User: The target is an SCP domain-containing protein from Sneathiella, possibly a single domain of it: MSLITETTKGLNAERAKAGLPPLTPDDRLMQSAQQHSDFMDKAKTLTHQGENEPPFDQRIRNAGYVSSYEEENIAWTTGGAQEVVKLWMGDKPHRDNILNPKITNLGLGISPPENTGDASTARYWALDLAAPLG

The starting design is a 65-residue minibinder: MPEYEVEIIVLKGNFRLRIKRKAKSLDEIFEIAYKLLEKLYEIFPDYTILTIIRENGKIIAMATN

Computed backbone of the complex, before any changes:
């Protein structure tokens, strides 16, 4: 099971505990999240908006997703899917984004790719969370 | 036995506040971090807050609001 699939499952398990419907992966949000994780990895910087980069709401729109609501969680860690879910769920602003009843879709990106490095390789994670307009 | 450290940096413009704490386990250091962060978000609601977790001096996790 890939890190992205395992993390999605973990996020939806947390939503189920809170009585919320599961989030559905969306290819456009996956694209926006992956592009940002790649940016952070190349820049070696953990930020929602890098220099010469659009903000995350515009990145989501640039990927073709017209949102009524959007949020983003980011992290850098040597940990895997369970660890990143635990990290975000332990921190109220990140947890509130994941448990927001307004969102219906997610996209996850990681960099460098899962099939590179070893068990100690640190990766940048981007999680874009959104609901479509209408 | 590894030593864990959390460093929390509260940022806005030129303002910097740094808090460090240590623990003997990963679960303990995250518990310390989240308790501090809950208060820091209340005190500093419009600040960037960067959290850095180290194991034996090496960064193993970072997060920011």
């Amino acid at each position: 099971m890939s890190l992205i699939t395992e993390t999605t499952k973990g996020l939806n398990a947390e939503r189920a505990k809170a009585g919320l419907p599961p989030l559905t992966p969306d290819d456009r949000l996956m694209q926006s999240a992956q592009q940002h994780s790649d940016f952070m990895d190349k820049a070696k910087t953990l930020t929602h908006q890098g220099e010469n980069e659009p903000p995350f709401d515009q990145r989501i729109r640039n990927a073709g997703y017209v949102s009524s609501y959007e949020e983003e969680n980011i992290a850098w860690t040597t940990g895997g899917a369970q660890e990143v879910v635990k990290l975000w769920m332990g921190d109220k602003p990140h947890r509130d984004n994941i448990l927001n009843p307004k969102i219906t879709n997610l996209g996850l990106g990681i960099s460098p790719p899962e099939n590179t490095g070893d068990a100690s390789t640190a990766r940048y994670w981007a999680l874009d969370l959104a609901a479509p307009l209408g | 036995m590894p030593e864990y450290e959390v460093e929390i940096i509260v940022l806005k413009g030129n303002f910097r506040l740094r808090i460090k704490r240590k623990a003997k386990s990963l679960d303990e250091i995250f518990e310390i971090a989240y308790k501090l962060l809950e208060k820091l978000y209340e005190i500093f609601p419009d600040y960037t807050i960067l959290t850095i977790i180290r194991e034996n001096g090496k960064i193993i996790a970072m997060a920011t609001n």

Where does it sit on the target?

Reply: The structures and outcomes described here are a structural model's predictions, plausible but untested by experiment. The site includes a target strand, I74 to T77, a helical stretch, K86 to R95, and nearby loops.

The binder's fourth strand pairs with the target's backbone, joining binder I60 to target T78 and binder M62 to target W76. Binder I59 rests against target W76, and binder T64 against target L46 and I74. From the binder's first helix, D27 forms a salt bridge with target K86, Y34 hydrogen-bonds to the backbone of target L87, and Y41 hydrogen-bonds to target D91.

Each variant is made from and compared with the template, the best design so far.

User: Is this binder improved by Y41F?

Reply: It appears not; predicted binding worsens sharply. In the template, this helix tyrosine lies against target D91 and P93 and hydrogen-bonds to the aspartate. Phenylalanine keeps the ring but lacks the hydroxyl, which suggests that the hydrogen bond matters. The variant cannot be placed reliably on the target, so its contacts are unknown.

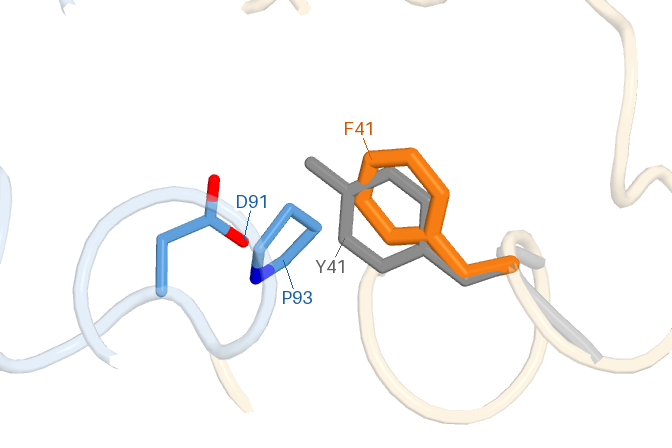
Y41F is overlaid on the template's pose near target D91 and P93, with the old side chain gray, the new one orange and target residues blue. These views use one predicted model apiece and draw its polar contacts as dashes; the text goes by what most predictions agree on, which may be fewer bonds.

User: After I59M, how well does this binder bind?

Reply: Probably better than before, and this variant becomes the template. Both residues pack against target W76 from the binder's fourth strand. The longer, more flexible methionine may fit the indole ring more comfortably, though the contacts alone do not explain the gain.

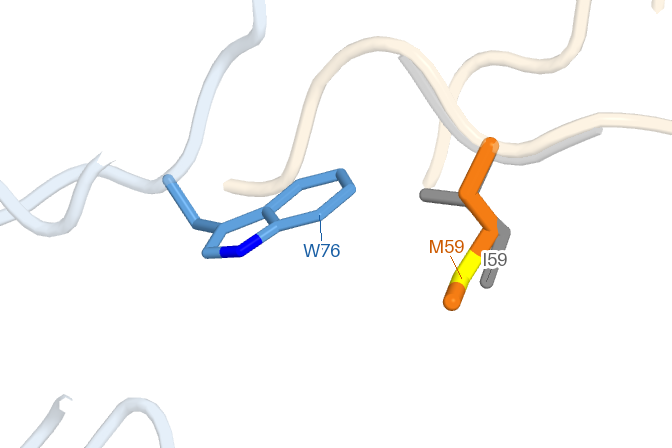
I59M is shown beside target W76.

User: Suppose L37F were introduced into the binder. What would happen to its binding?

Reply: It would probably weaken greatly. The leucine, in the first helix, only grazes target D91, and with phenylalanine no dependable arrangement of the complex emerges. There may be too little room for a rigid ring so near the target's helical surface.

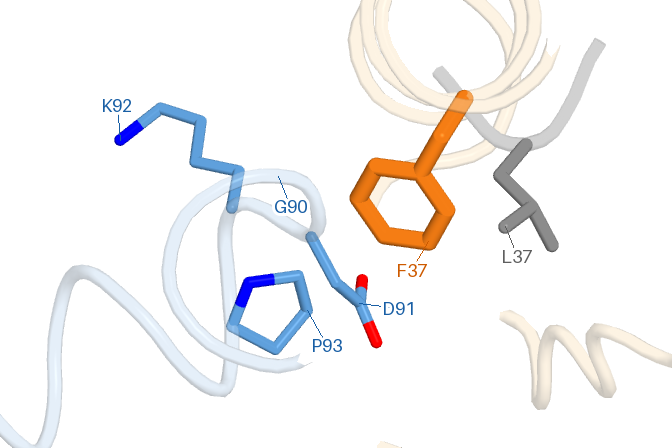
L37F is shown with target G90, D91, K92 and P93.

User: How is the thermodynamic favourability of binding affected by Y34R?

Reply: It is predicted to go down. The helix tyrosine covers target G90 and D91 and hydrogen-bonds to the backbone of target L87, whereas arginine keeps only the glycine contact. Binder F30 gains packing against target K86 and L87, and binder L37 against target D91, but this apparently cannot make up for the tyrosine.

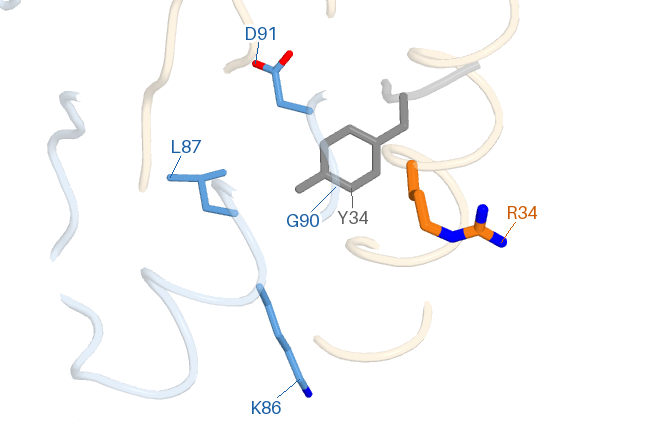
Y34R is shown with target K86, L87, G90 and D91.

User: What happens to binding if we go with Y34Q?

Reply: Binding is expected to get weaker. Like arginine, glutamine retains only the contact with target G90, and the same new packing appears at binder F30 and L37. A flexible polar chain seems a poor replacement for a flat ring over the surface that a glycine leaves open.

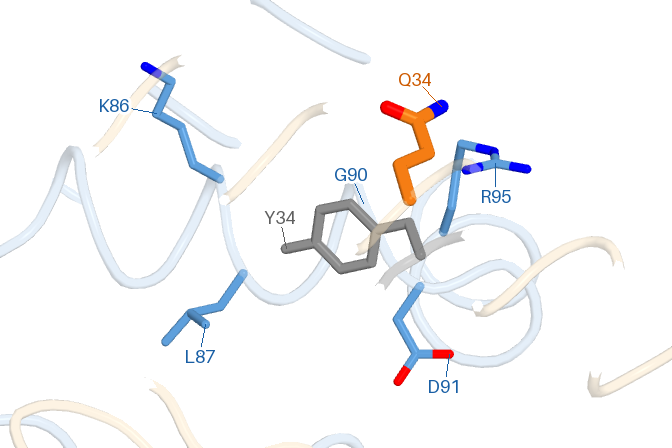
Y34Q appears among target K86, L87, G90, D91 and R95.

User: Is binding impaired by D27Q?

Reply: Yes, it is predicted to be impaired. The helix aspartate forms a salt bridge with target K86, while neutral glutamine finds no lasting partner on the target. Polarity without the negative charge is probably not enough here.

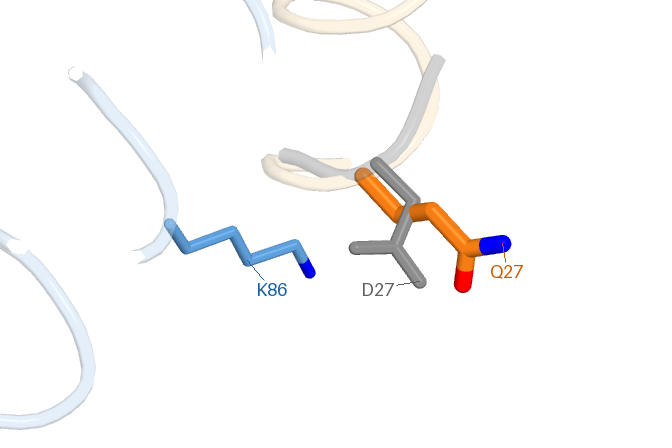
D27Q is shown near target K86.

User: Is this binder improved by Y41K?

Reply: It appears not; modelled binding is much worse. Lysine could in principle pair with target D91, but the variant has no trustworthy placement. Together with the phenylalanine result, this suggests that the position needs both a ring against target P93 and a hydroxyl for target D91.

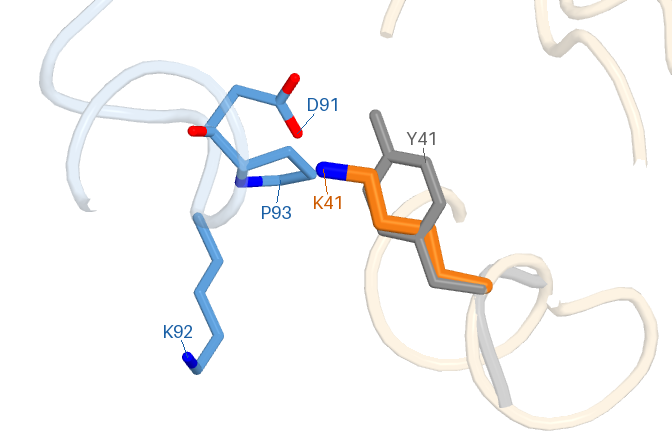
Y41K is overlaid on the template's pose beside target D91, K92 and P93.

User: After Y34D, how well does this binder bind?

Reply: Probably far less well than before. Aspartate still touches target G90 and adds a salt bridge to target R95, and binder F30 and L37 again gain packing. However, the tyrosine's contacts with target L87 and D91 are gone. Losing the ring while placing a negative charge near target D91 may cost more than the salt bridge returns.

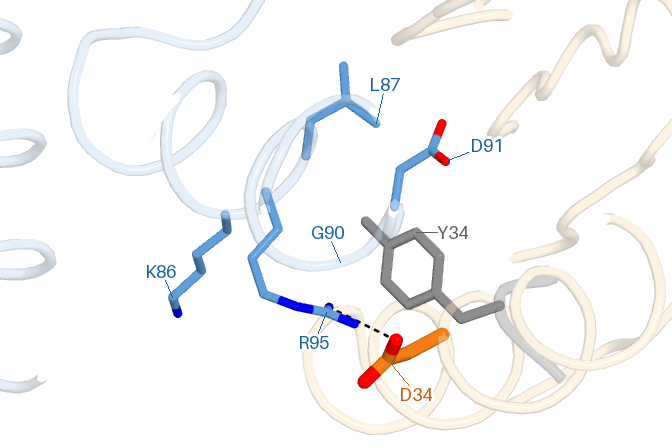
Y34D is shown with target K86, L87, G90, D91 and R95.

User: Suppose A63T were introduced. What would happen to binding?

Reply: It would likely improve greatly, and A63T joins I59M in the template. The alanine, in the fourth strand, only brushes target L46, I74, L87 and H94. Threonine packs against target A75 and H94 and hydrogen-bonds to the backbone of target I74. It plausibly fills spare space, and its beta-branched shape suits a strand.

The binder's helix contacts change too. F30 now meets target K86 and L87, and L37 meets target D91, while Y34 loses its bond to target L87 and its packing against target D91.

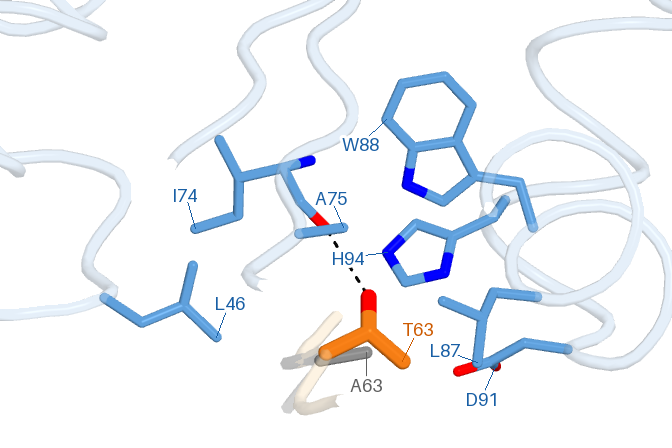
A63T appears among target L46, I74, A75, L87, W88, D91 and H94.

User: How is the thermodynamic favourability of binding affected by M62A?

Reply: It likely goes down. The strand methionine lies against target L46 and W76. Alanine keeps the backbone hydrogen bond and some packing with the tryptophan but no longer reaches the leucine. A lone methyl group may bury too little surface or support the strand less well.

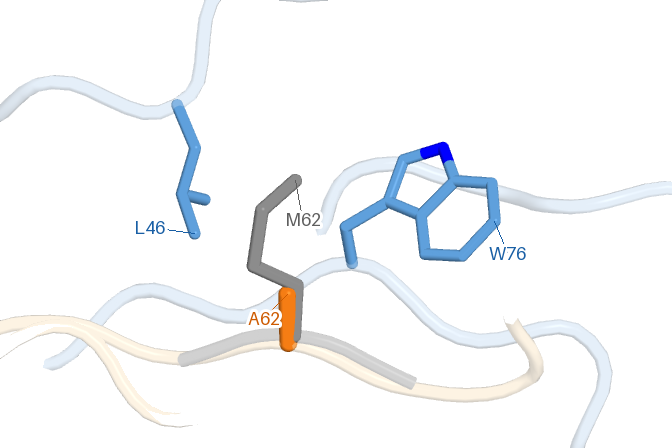
M62A is shown with target L46 and W76.

User: What happens to binding if we go with T63I?

Reply: Nothing really; predicted binding is roughly unchanged, so the template keeps threonine. Isoleucine gives up the bond to target I74 and the contact with target A75, and packs against target L87, D91 and H94. Binder Y34 regains its earlier contacts, while binder F30 leaves target K86, binder L37 leaves target D91, and a salt bridge between binder E38 and target R95 is lost.

The even trade suggests that filling this space with a beta-branched residue matters more than threonine's particular hydrogen bond.

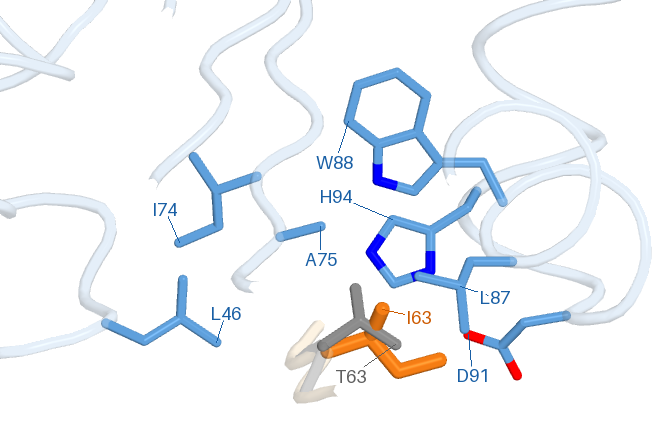
T63I appears among target L46, I74, A75, L87, W88, D91 and H94.

User: Is binding impaired by M62V?

Reply: No, it is predicted to be preserved, and methionine stays in the template. Valine maintains the packing against target L46 and W76 as well as the backbone hydrogen bond. A compact side chain suited to strands appears to do the same job.

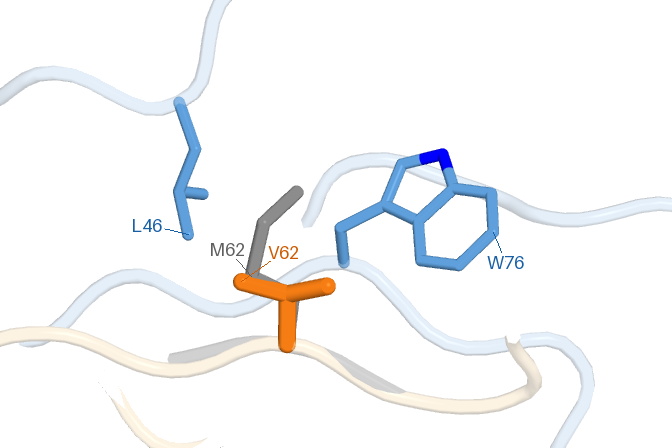
M62V is shown beside target L46 and W76.

User: Is this binder improved by N65R?

Reply: It appears not; computed binding worsens. At the binder's C-terminal loop position, both residues touch target P93. Elsewhere, binder Y34 gains a hydrogen bond to target R95, but binder E38 loses its salt bridge to that arginine, binder L37 leaves target D91, and binder T63 loses its bond to target I74. The longer side chain may unsettle the surrounding interface.

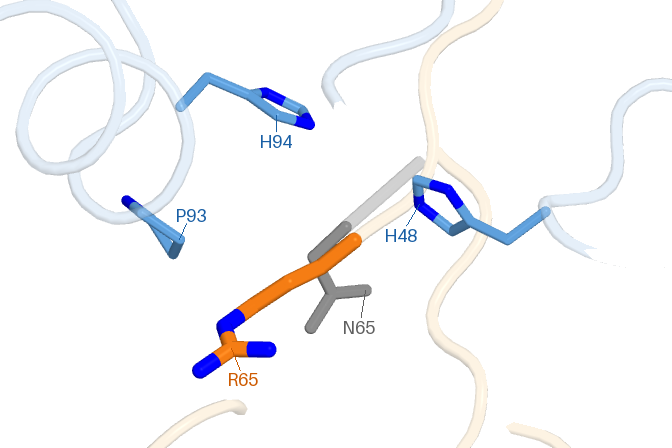
N65R is shown with target H48, P93 and H94.

User: After M62K, how well does this binder bind?

Reply: Probably about as well as before, which leaves the template unchanged. Lysine keeps the backbone bond and packing with target W76 but loses target L46. Alanine also loses that leucine, so this contact alone cannot explain its decline. Lysine's long hydrocarbon stem may cover the tryptophan as a methyl group cannot.

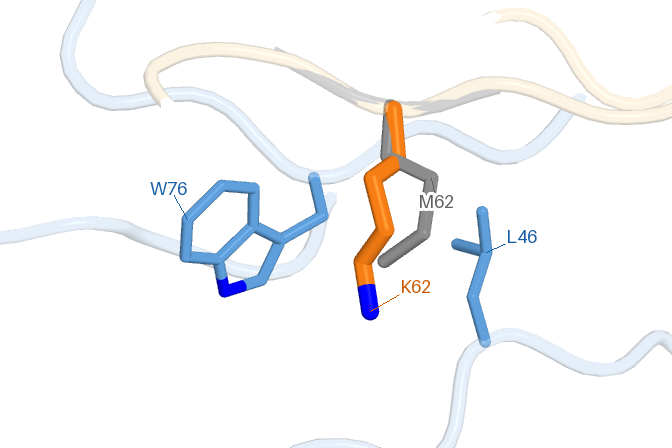
M62K is shown near target L46 and W76.

User: Suppose I60N were introduced. What would happen to binding?

Reply: It would probably weaken a great deal. This strand position holds target T77 and T78 through its backbone. Asparagine still bonds to both and adds a side-chain hydrogen bond to target T78, but the binder shifts. Its Y34 regains contacts with target L87 and D91, while its F30, L37 and E38 part from target K86, D91 and R95, respectively. Hydrophobic isoleucine may help keep the binder's strand and helix aligned with the site.

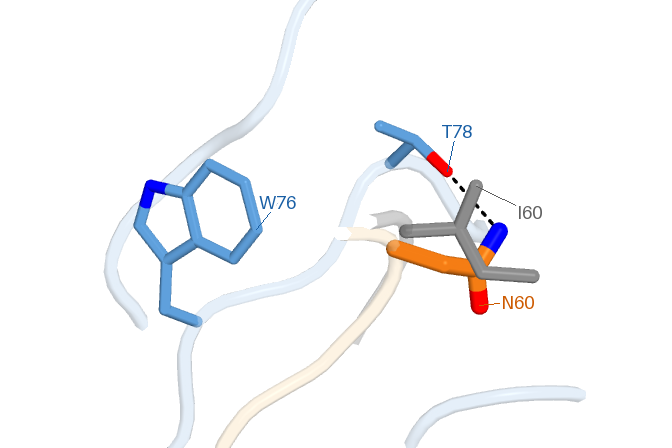
I60N is shown with target W76 and T78.

User: How is the thermodynamic favourability of binding affected by E38I?

Reply: It is predicted to fall steeply. The helix glutamate forms a salt bridge with target R95, whereas isoleucine leans against target K92 instead. Nonpolar contact with a lysine seems a poor exchange for a matched pair of charges.

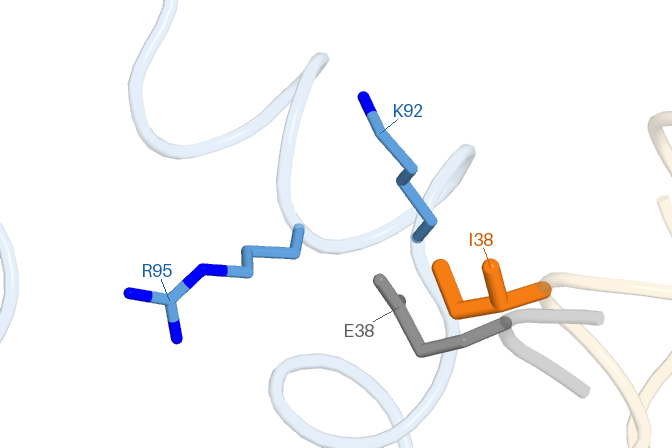
E38I is shown beside target K92 and R95.

User: What happens to binding if we go with N65F?

Reply: Binding is expected to get much weaker. The terminal phenylalanine keeps the contact with target P93 and adds one with target H94, but binder Y41 loses its hydrogen bond to target D91. That loss may be the main cost, consistent with the result for Y41F.

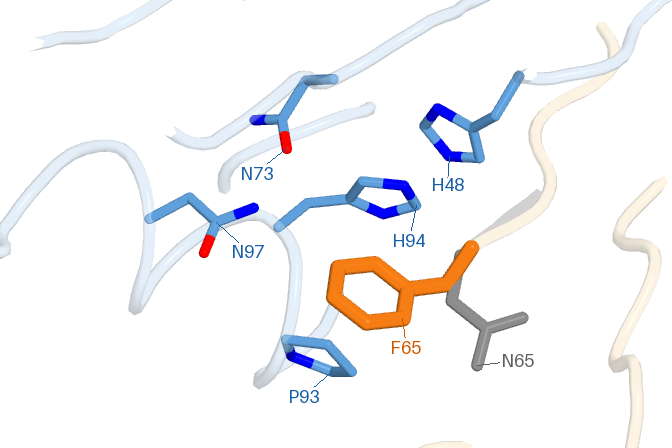
N65F appears among target H48, N73, P93, H94 and N97.

User: Is binding impaired by M62F?

Reply: Yes, severely, according to the prediction. Phenylalanine retains methionine's packing against target L46 and W76 and its backbone bond, so the contacts do not explain the drop. A broad, rigid ring may fit poorly where a smaller or more flexible chain can adapt.

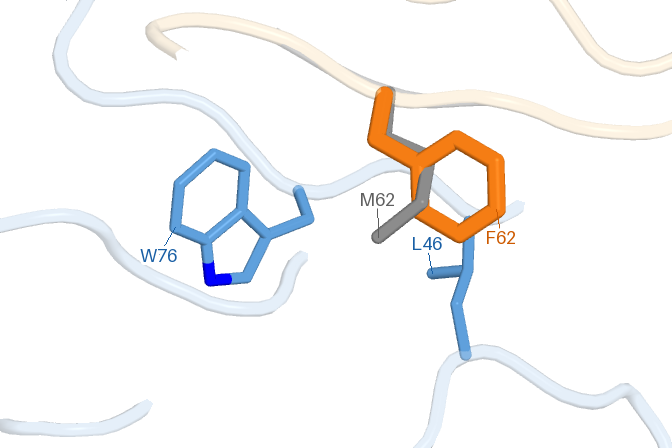
M62F is shown with target L46 and W76.

User: Is this binder improved by D27Y?

Reply: It appears not; predicted binding worsens greatly. The salt bridge to target K86 disappears, and tyrosine makes no persistent target contact. Binder Y34 gains a bond to the backbone of target K86, while binder T63 trades its contacts with target I74 and H94 for packing against target L87. As with glutamine, the missing charge probably hurts, and the rearrangement may add to the cost.

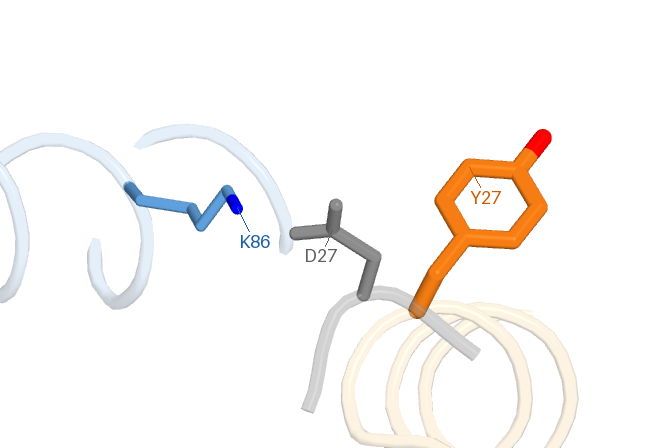
D27Y is shown near target K86.

User: Which design comes out best, and what does this target want from a binder?

Reply: The best design carries I59M and A63T. Its interface is modelled with confidence, and it is predicted to bind far better than the starting design. Its sequence is: MPEYEVEIIVLKGNFRLRIKRKAKSLDEIFEIAYKLLEKLYEIFPDYTILTIIRENGKMIAMTTN

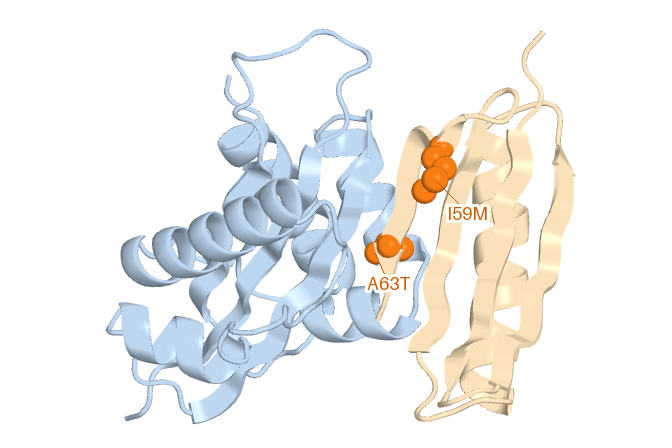
The whole final complex shows the target in pale blue and the binder in pale orange, with the side chains from I59M and A63T as orange spheres.

The predictions favour a binder strand that pairs with target W76 to T78 through the backbone of positions 60 and 62. Along it, they prefer methionine at 59 against target W76, isoleucine over asparagine at 60, and a beta-branched threonine or isoleucine at 63 beside target H94. Position 62 accepts methionine, valine or lysine, while alanine does worse and phenylalanine much worse.

On the binder's helix, they favour acidic residues at 27 and 38, facing target K86 and R95. They also favour tyrosine at 34 over target G90, and tyrosine at 41 against target P93 with its hydroxyl reaching target D91.

They argue against removing those charges or tyrosines, placing phenylalanine at binder position 37, or enlarging binder N65 to arginine or phenylalanine. A new salt bridge, hydrogen bond or packing contact can accompany weaker predicted binding, so each should be weighed against what it displaces.